# Interface mutations in a minibinder against the flavin reductase RutF

The target is the NADH-FMN oxidoreductase RutF, of the flavin reductase (DIM6/NTAB) family, from Actinomycetes.

Target sequence: MARVCTPVCVATTLDRGRPHGTTVSAFTSLSMSPPMVLMALDRGSDLLALIRRTGRLGLNILAGGQSDLALCFARKGADKFADAEWSAESGAARLAGAAAWVGCAVSDLIDGGDHVIVLGTVLRAEAADAAPLTYHARTFGTHCPNADCLNAACACSRGV

Starting binder: QTPTEALKEIMKRFFGFKEEDFFMSKEKRKRVLKRFFGDEKVDKFENASEDVQNAIAALALLLQ

A model of the two together, with the target as the first chain:
Amino acid sequence: MARVCTPVCVATTLDRGRPHGTTVSAFTSLSMSPPMVLMALDRGSDLLALIRRTGRLGLNILAGGQSDLALCFARKGADKFADAEWSAESGAARLAGAAAWVGCAVSDLIDGGDHVIVLGTVLRAEAADAAPLTYHARTFGTHCPNADCLNAACACSRGV
Amino acid sequence: QTPTEALKEIMKRFFGFKEEDFFMSKEKRKRVLKRFFGDEKVDKFENASEDVQNAIAALALLLQ
Repeated sequence: MARVCTPVCVATTLDRGRPHGTTVSAFTSLSMSPPMVLMALDRGSDLLALIRRTGRLGLNILAGGQSDLALCFARKGADKFADAEWSAESGAARLAGAAAWVGCAVSDLIDGGDHVIVLGTVLRAEAADAAPLTYHARTFGTHCPNADCLNAACACSRGV
Repeated sequence: QTPTEALKEIMKRFFGFKEEDFFMSKEKRKRVLKRFFGDEKVDKFENASEDVQNAIAALALLLQ
């Protein structure tokens, strides 16, 4: 099955009361019994360094209209949470308004060269009644069919 | 709603998963792992649990 648009996700942790996070390209399910997920982080990722200590990972699937959050968390910098509303959940930072939440305990880190593969056991997950923010061809959108993006404004929304 | 039920819903709604996508045959998994990581690393992955191998292969396919 061809993939048209990828949901945009912000991965987070909470270190001694301070939230940290970064925009990630994807995660996938690993297991249903027990429920587990898997994602890759760059070896030099600041978030990776923190989750080695915290053992907790939160995954926020952003909602349509949260493209500014996606851009904010994609940049390197100290003040990503200055304008973000969030709450502590499952030992990580849950972003207000996100389309879905997956809170995890980190169960393993596997060396993959340029990336480290992070395995998480799902402690809590929740989907809201909201359409996801998606990313395709350097453009944010909320429902971009692969075959027909015919809107004059490019219905896949703004570029990054 | 259990964490398993919630995770399935999220994968179906946001990532387009169907029931069969929560499973990858051992043969397909091995082929995917060899394609993306080469024969030498596949031996290392074969020491990991089948669930871990499935997820690594699925992630590699997702990112290509």

All structures and binding outcomes described here are computed, and none is measured.

## Helices 1 and 4

Predicted binding, given F14V/L63I, drops. In the starting binder, Phe14 of helix 1 lies in a hydrophobic patch formed by target Ile61, Ala99, Ala100 and Pro132, while Leu63 of helix 4 only grazes target Ser25 and Ala26. Valine may be too small for the patch, but the variant yields no reliable bound structure to test this against.

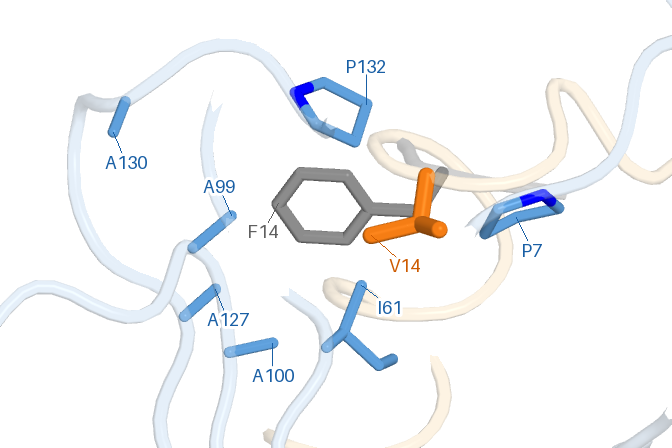
F14V, with the old side chain gray, the new one orange and target residues, including Ile61, Ala99 and Pro132, blue. Dashes in these pictures mark polar contacts in a single prediction; the description keeps to bonds found in a majority of the models.

Consider T4S, which is predicted to leave binding about the same. Near the start of helix 1, serine keeps threonine's hydrogen bond to the backbone of target Met32 but loses the packing against it. Binder Pro3 gains a contact with target Pro35, which may compensate.

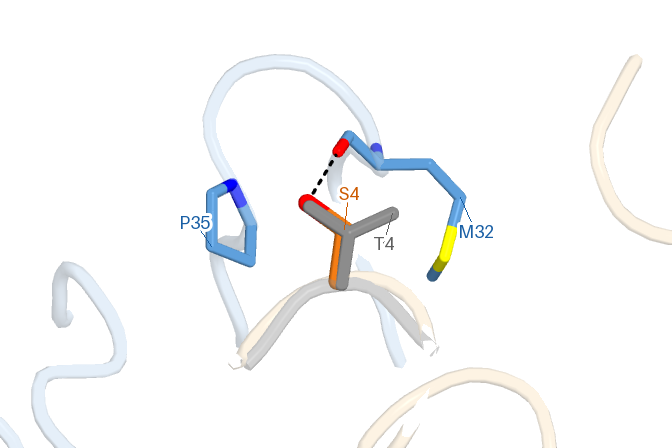
T4S beside target Met32 and Pro35.

Judged against the baseline, F14L/V52M confers little change in predicted binding. Binder Leu14 keeps target Ala99 and Pro132 but loses Ile61 and Ala100. In helix 4, the longer Met52 reaches target Ile110 as well as Leu119, so gains and losses may cancel. The starting design remains the baseline.

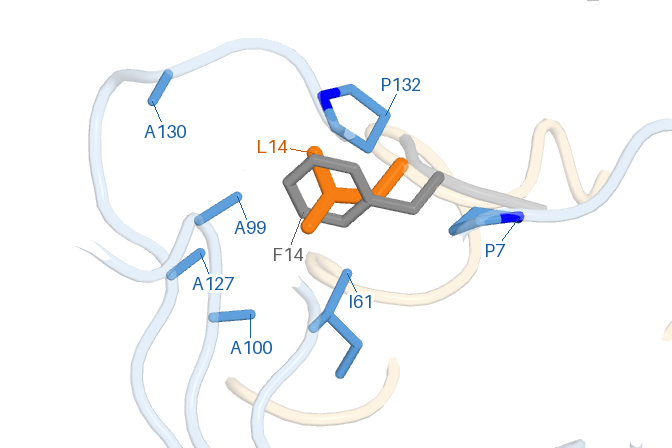
F14L among target Ile61, Ala99, Ala100 and Pro132.

## Helix 3 and the contacts along helix 1

With F45Y/A58R applied, modelled binding is enhanced, and this variant becomes the baseline. Phe45 in helix 3 has no stable partner, whereas tyrosine lies against target Ile110, Gly112 and Ile117 and hydrogen-bonds to the backbone of Asp111 and Gly112. In helix 4, Arg58 replaces a marginal alanine contact with a hydrogen bond to the backbone of target Ser29. Both mutations supply polar groups suited to exposed backbone, and either could account for the gain.

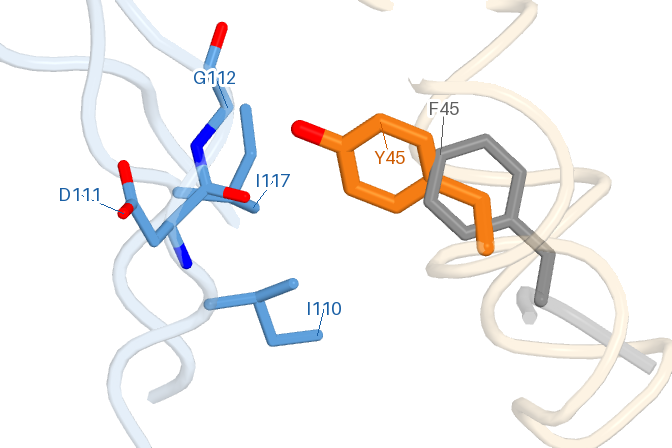
F45Y beside target Ile110, Asp111, Gly112 and Ile117.

The sequence containing R13Y/F22H is expected to bind more loosely. Binder Arg13 hydrogen-bonds to the backbone of target Ala128, while tyrosine merely brushes Ala130. A salt bridge from binder Lys44 to target Asp111 also disappears. The binder's loop residue Phe22 has little target contact to lose, making the missing arginine the likelier cause.

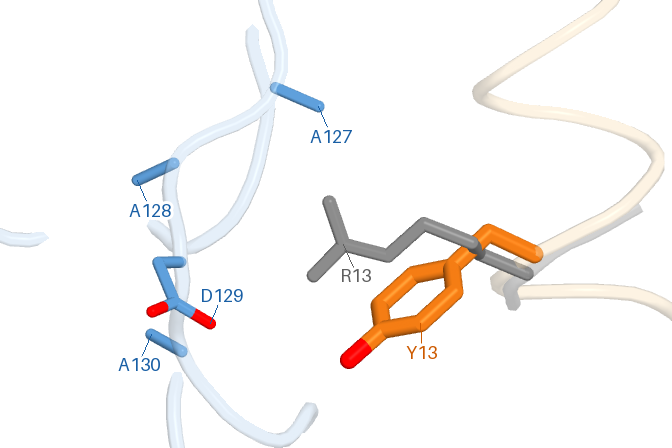
R13Y near target Ala127, Ala128, Asp129 and Ala130.

In the computations, T4M/M11V is predicted to weaken binding. Binder Met4 still touches target Met32 but lacks threonine's hydrogen bond. The short, branched Val11 contacts target Met32 in place of Thr28 and Ser29, and binder Phe15 loses target Pro7 and Ile61. Together these changes suggest a less well seated helix 1.

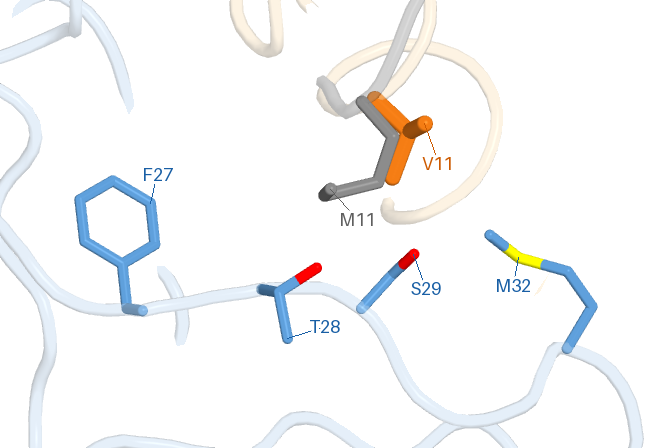
M11V near target Phe27, Thr28, Ser29 and Met32.

Computed binding, given Y45L/V52K, stays roughly level. Binder Leu45 gives up tyrosine's hydrogen bonds and nearly all its packing. Binder Lys52 retains valine's contact in this baseline, target Leu30, and adds a salt bridge to target Asp108. That charge pair may offset the loss, but neither mutation is kept.

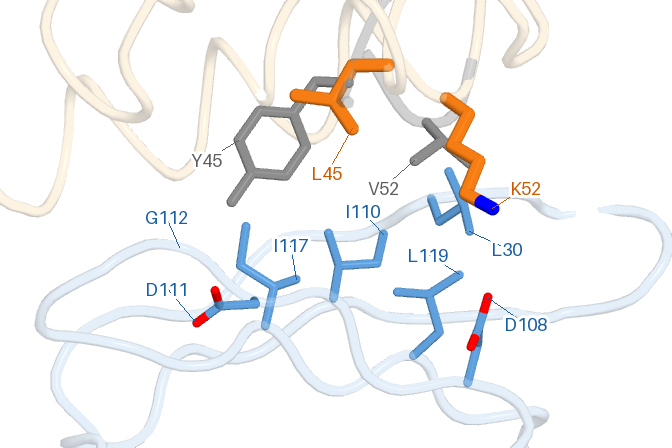
Y45L/V52K with target Leu30, Asp108, Ile110 and Ile117.

Consider K41Q, which is predicted to improve binding and is carried forward. In helix 3, glutamine preserves lysine's packing against target Gly112 and adds a hydrogen bond to the backbone of Gly113. A neutral amide plausibly suits these glycines, whose backbone has no side chain to shield it. Binder Leu63 also gains contact with target Ser25.

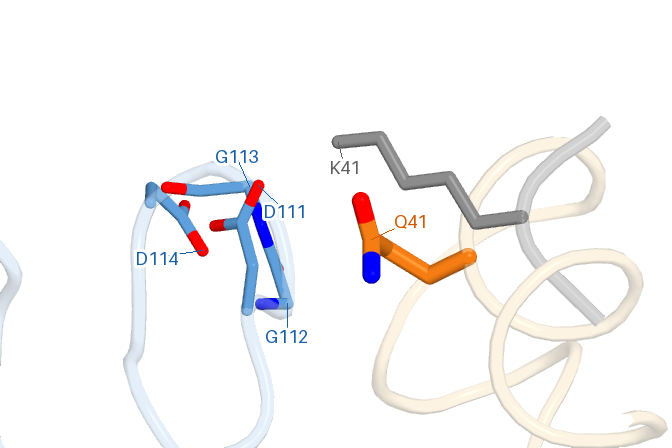
K41Q beside target Asp111, Gly112, Gly113 and Asp114.

Judged against the new baseline, Y45Q/V52L confers greatly diminished predicted binding. Binder Gln45 only skims target Ile110, where tyrosine covers Ile110, Gly112 and Ile117, and binder Gln41 loses its contacts too. Leucine at binder position 52 touches target Leu30 just as valine does. Unlike lysine, it offers no salt bridge, which may explain why replacing the tyrosine is more costly here.

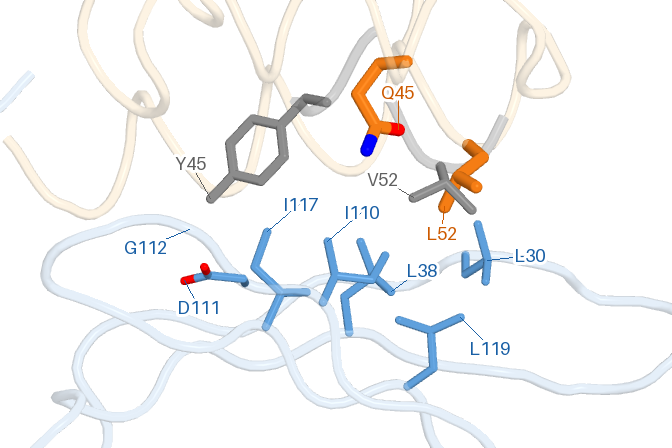
Y45Q/V52L with target Leu30, Ile110, Gly112 and Ile117.

## The surface around target Ala26 and Phe27

With L62Q applied, predicted binding is reduced. Both side chains reach target Ala26 from helix 4, but a polar amide is probably a poorer partner for its methyl group. Elsewhere, binder Phe14 loses target Ile61, and binder Gln41 loses its hydrogen bond.

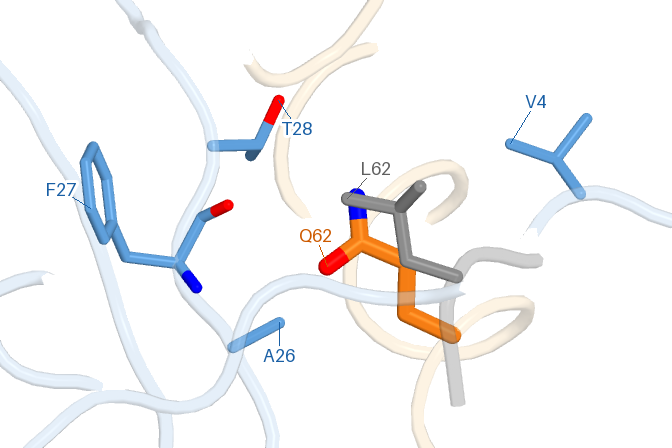
L62Q near target Val4, Ala26, Phe27 and Thr28.

The sequence containing F14L/L62M is modelled as binding more loosely. Binder Leu14 again misses target Ile61 and Ala100, while binder Met62 keeps target Ala26. Binder Tyr45 also loses part of its packing. Because F14L is tolerated alongside V52M, the decline cannot be assigned to it alone.

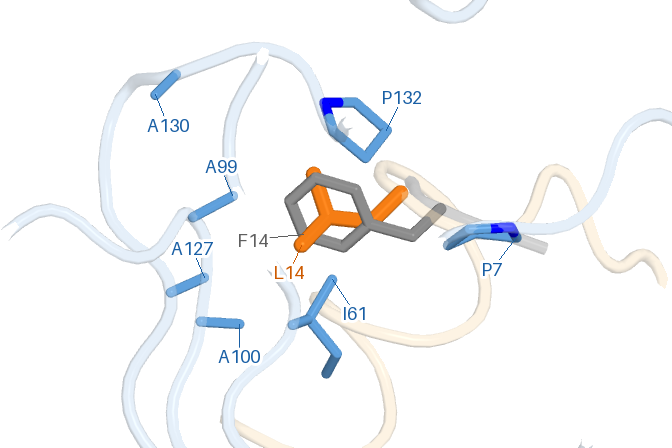
F14L with target Pro7, Ile61, Ala99, Ala100 and Pro132.

In the calculations, F15Y/F22L is predicted to strengthen binding, and both mutations enter the baseline. Tyr15 in helix 1 meets target Pro7, Phe27 and Ile61, as phenylalanine does. Binder position 22 makes no lasting target contact before or after. The contacts do not explain this gain.

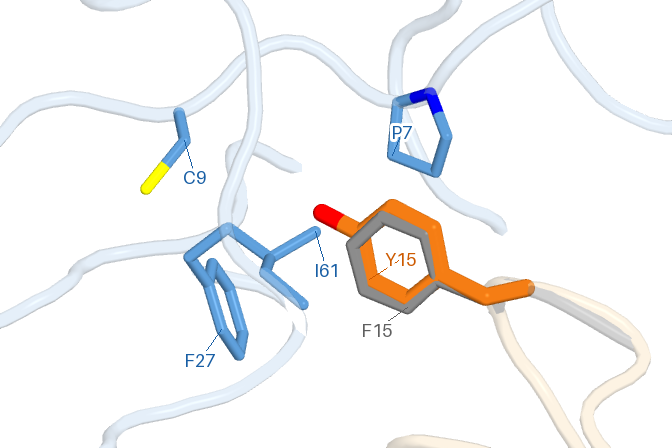
F15Y among target Pro7, Cys9, Phe27 and Ile61.

Predicted binding, given T4S/L63M, rises, and the pair is retained. At the end of helix 4, the longer, flexible Met63 keeps target Ser25 and extends to Ala40. Binder Ser4 preserves the hydrogen bond to target Met32 and shifts its packing to Pro35. Since T4S alone is neutral in the starting design, L63M is the likelier contributor, though it is not tested separately.

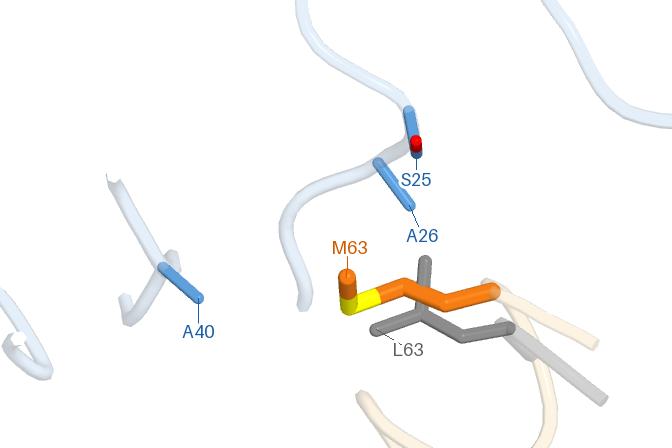
L63M beside target Ser25, Ala26 and Ala40.

## The binder's termini and helical faces

Consider Q64F, which leaves modelled binding about where it is and is not adopted. The binder's terminal Gln64 uses its backbone to hydrogen-bond with target Arg3, whereas phenylalanine makes only a glancing contact there. This peripheral bond appears to contribute little.

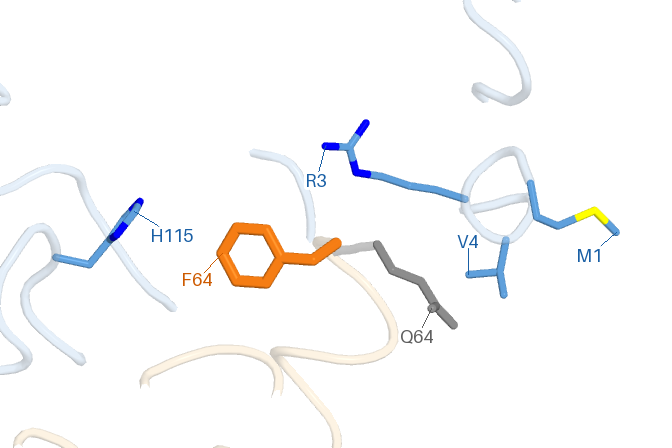
Q64F near target Met1, Arg3, Val4 and His115.

Judged against the baseline, M11V/R58S confers much weaker predicted binding. Binder Met11 spans target Phe27, Thr28, Ser29 and Met32, of which valine retains only Met32. Binder Ser58 lacks arginine's hydrogen bond to target Ser29, and binder Phe17 loses target Ser29 and Met32. Shortening two side chains that meet the same target segment probably explains the size of the loss.

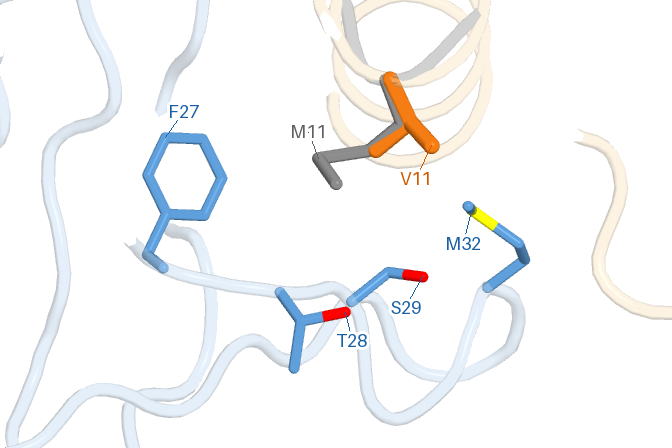
M11V facing target Phe27, Thr28, Ser29 and Met32.

With R13V/I56W applied, computed binding is sharply reduced. Valine cannot reproduce the hydrogen bonds from binder Arg13 to the backbone of target Ala128 and Ala130. In helix 4, Trp56 trades target Leu38 for Ile110 and Gly112 while keeping Ile117. Its bulky ring may crowd binder Tyr45, which uses the same surface and loses target Ile117. Either mutation could dominate.

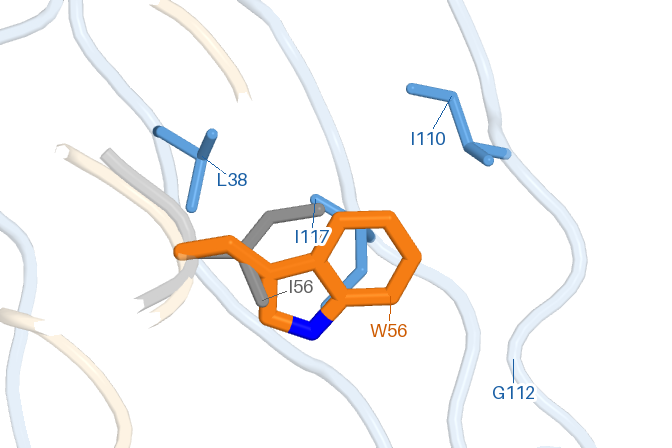
I56W with target Leu38, Ile110, Gly112 and Ile117.

The sequence containing P3E/L62Q is expected to bind less tightly. At the start of helix 1, Pro3 rests against the hydrophobic target residues Val122 and Leu123. Glutamate instead touches target Arg124 and hydrogen-bonds to the backbone of Ala125. Binder Gln62 still meets target Ala26, but L62Q is already unfavorable alone, so the effect of P3E remains uncertain.

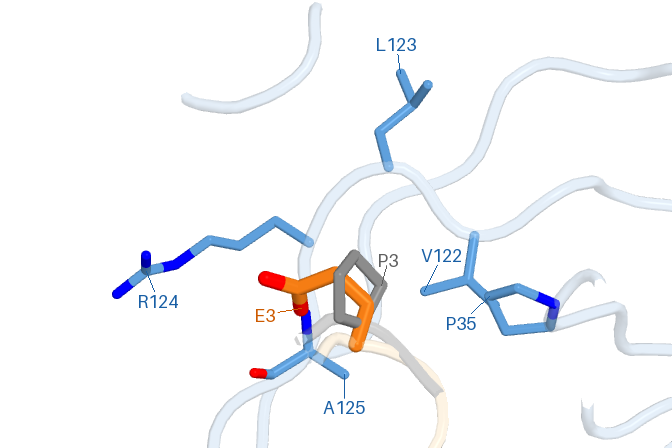
P3E near target Val122, Leu123, Arg124 and Ala125.

In the computations, Q41T/L59Y is predicted to leave binding essentially unchanged, and the baseline stands. Binder Thr41 touches target Gly112, as glutamine does in this baseline, where the Gly113 hydrogen bond no longer appears. In helix 4, Tyr59 meets the same target residues as leucine: Ala26, Phe27, Leu38, Met39 and Ala40. The larger ring seems to fit without finding new partners.

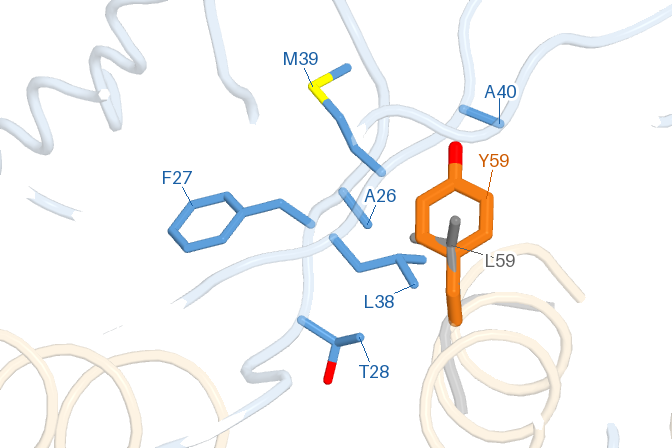
L59Y among target Ala26, Phe27, Leu38, Met39 and Ala40.

## The whole interface

The best design carries T4S/F15Y/F22L/K41Q/F45Y/A58R/L63M. Its interface is modelled with confidence, and its predicted binding is far better than that of the starting design.

Final binder: QTPSEALKEIMKRFYGFKEEDLFMSKEKRKRVLKRFFGDEQVDKYENASEDVQNAIARLALLMQ

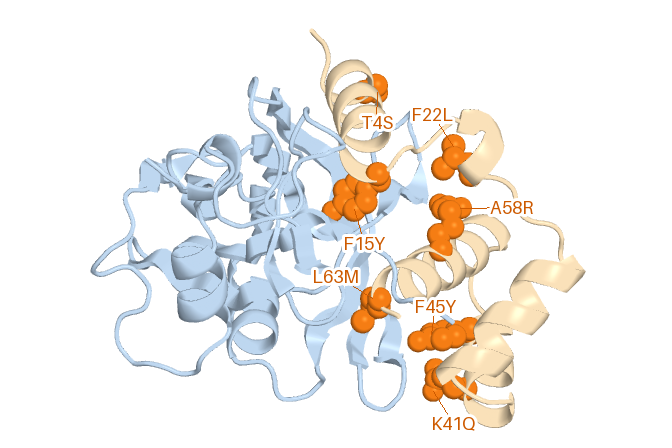
The final complex, with the target pale blue, the binder pale orange and side chains that differ from the start as orange spheres.

The predictions favor a broad hydrophobic face supported by hydrogen bonds to the target's backbone. On binder helix 1, this means a long nonpolar side chain at position 11 and aromatic rings at 14 and 15, beside target Ile61. On helix 4, it means isoleucine at 56, leucine or tyrosine at 59, leucine at 62 and methionine at 63.

Among the binder's polar contacts, they favor a small hydroxyl side chain at 4, arginines at 13 and 58, and a neutral polar residue at 41. Tyrosine at 45 supplies both a ring for target Ile110 and Ile117 and a hydroxyl that can reach nearby backbone.

The predictions disfavor glutamine at binder position 62. They also disfavor variants that put valine at 11 or 14, remove either arginine, or introduce glutamine at 45 or tryptophan at 56, although these cautions rest on paired mutations.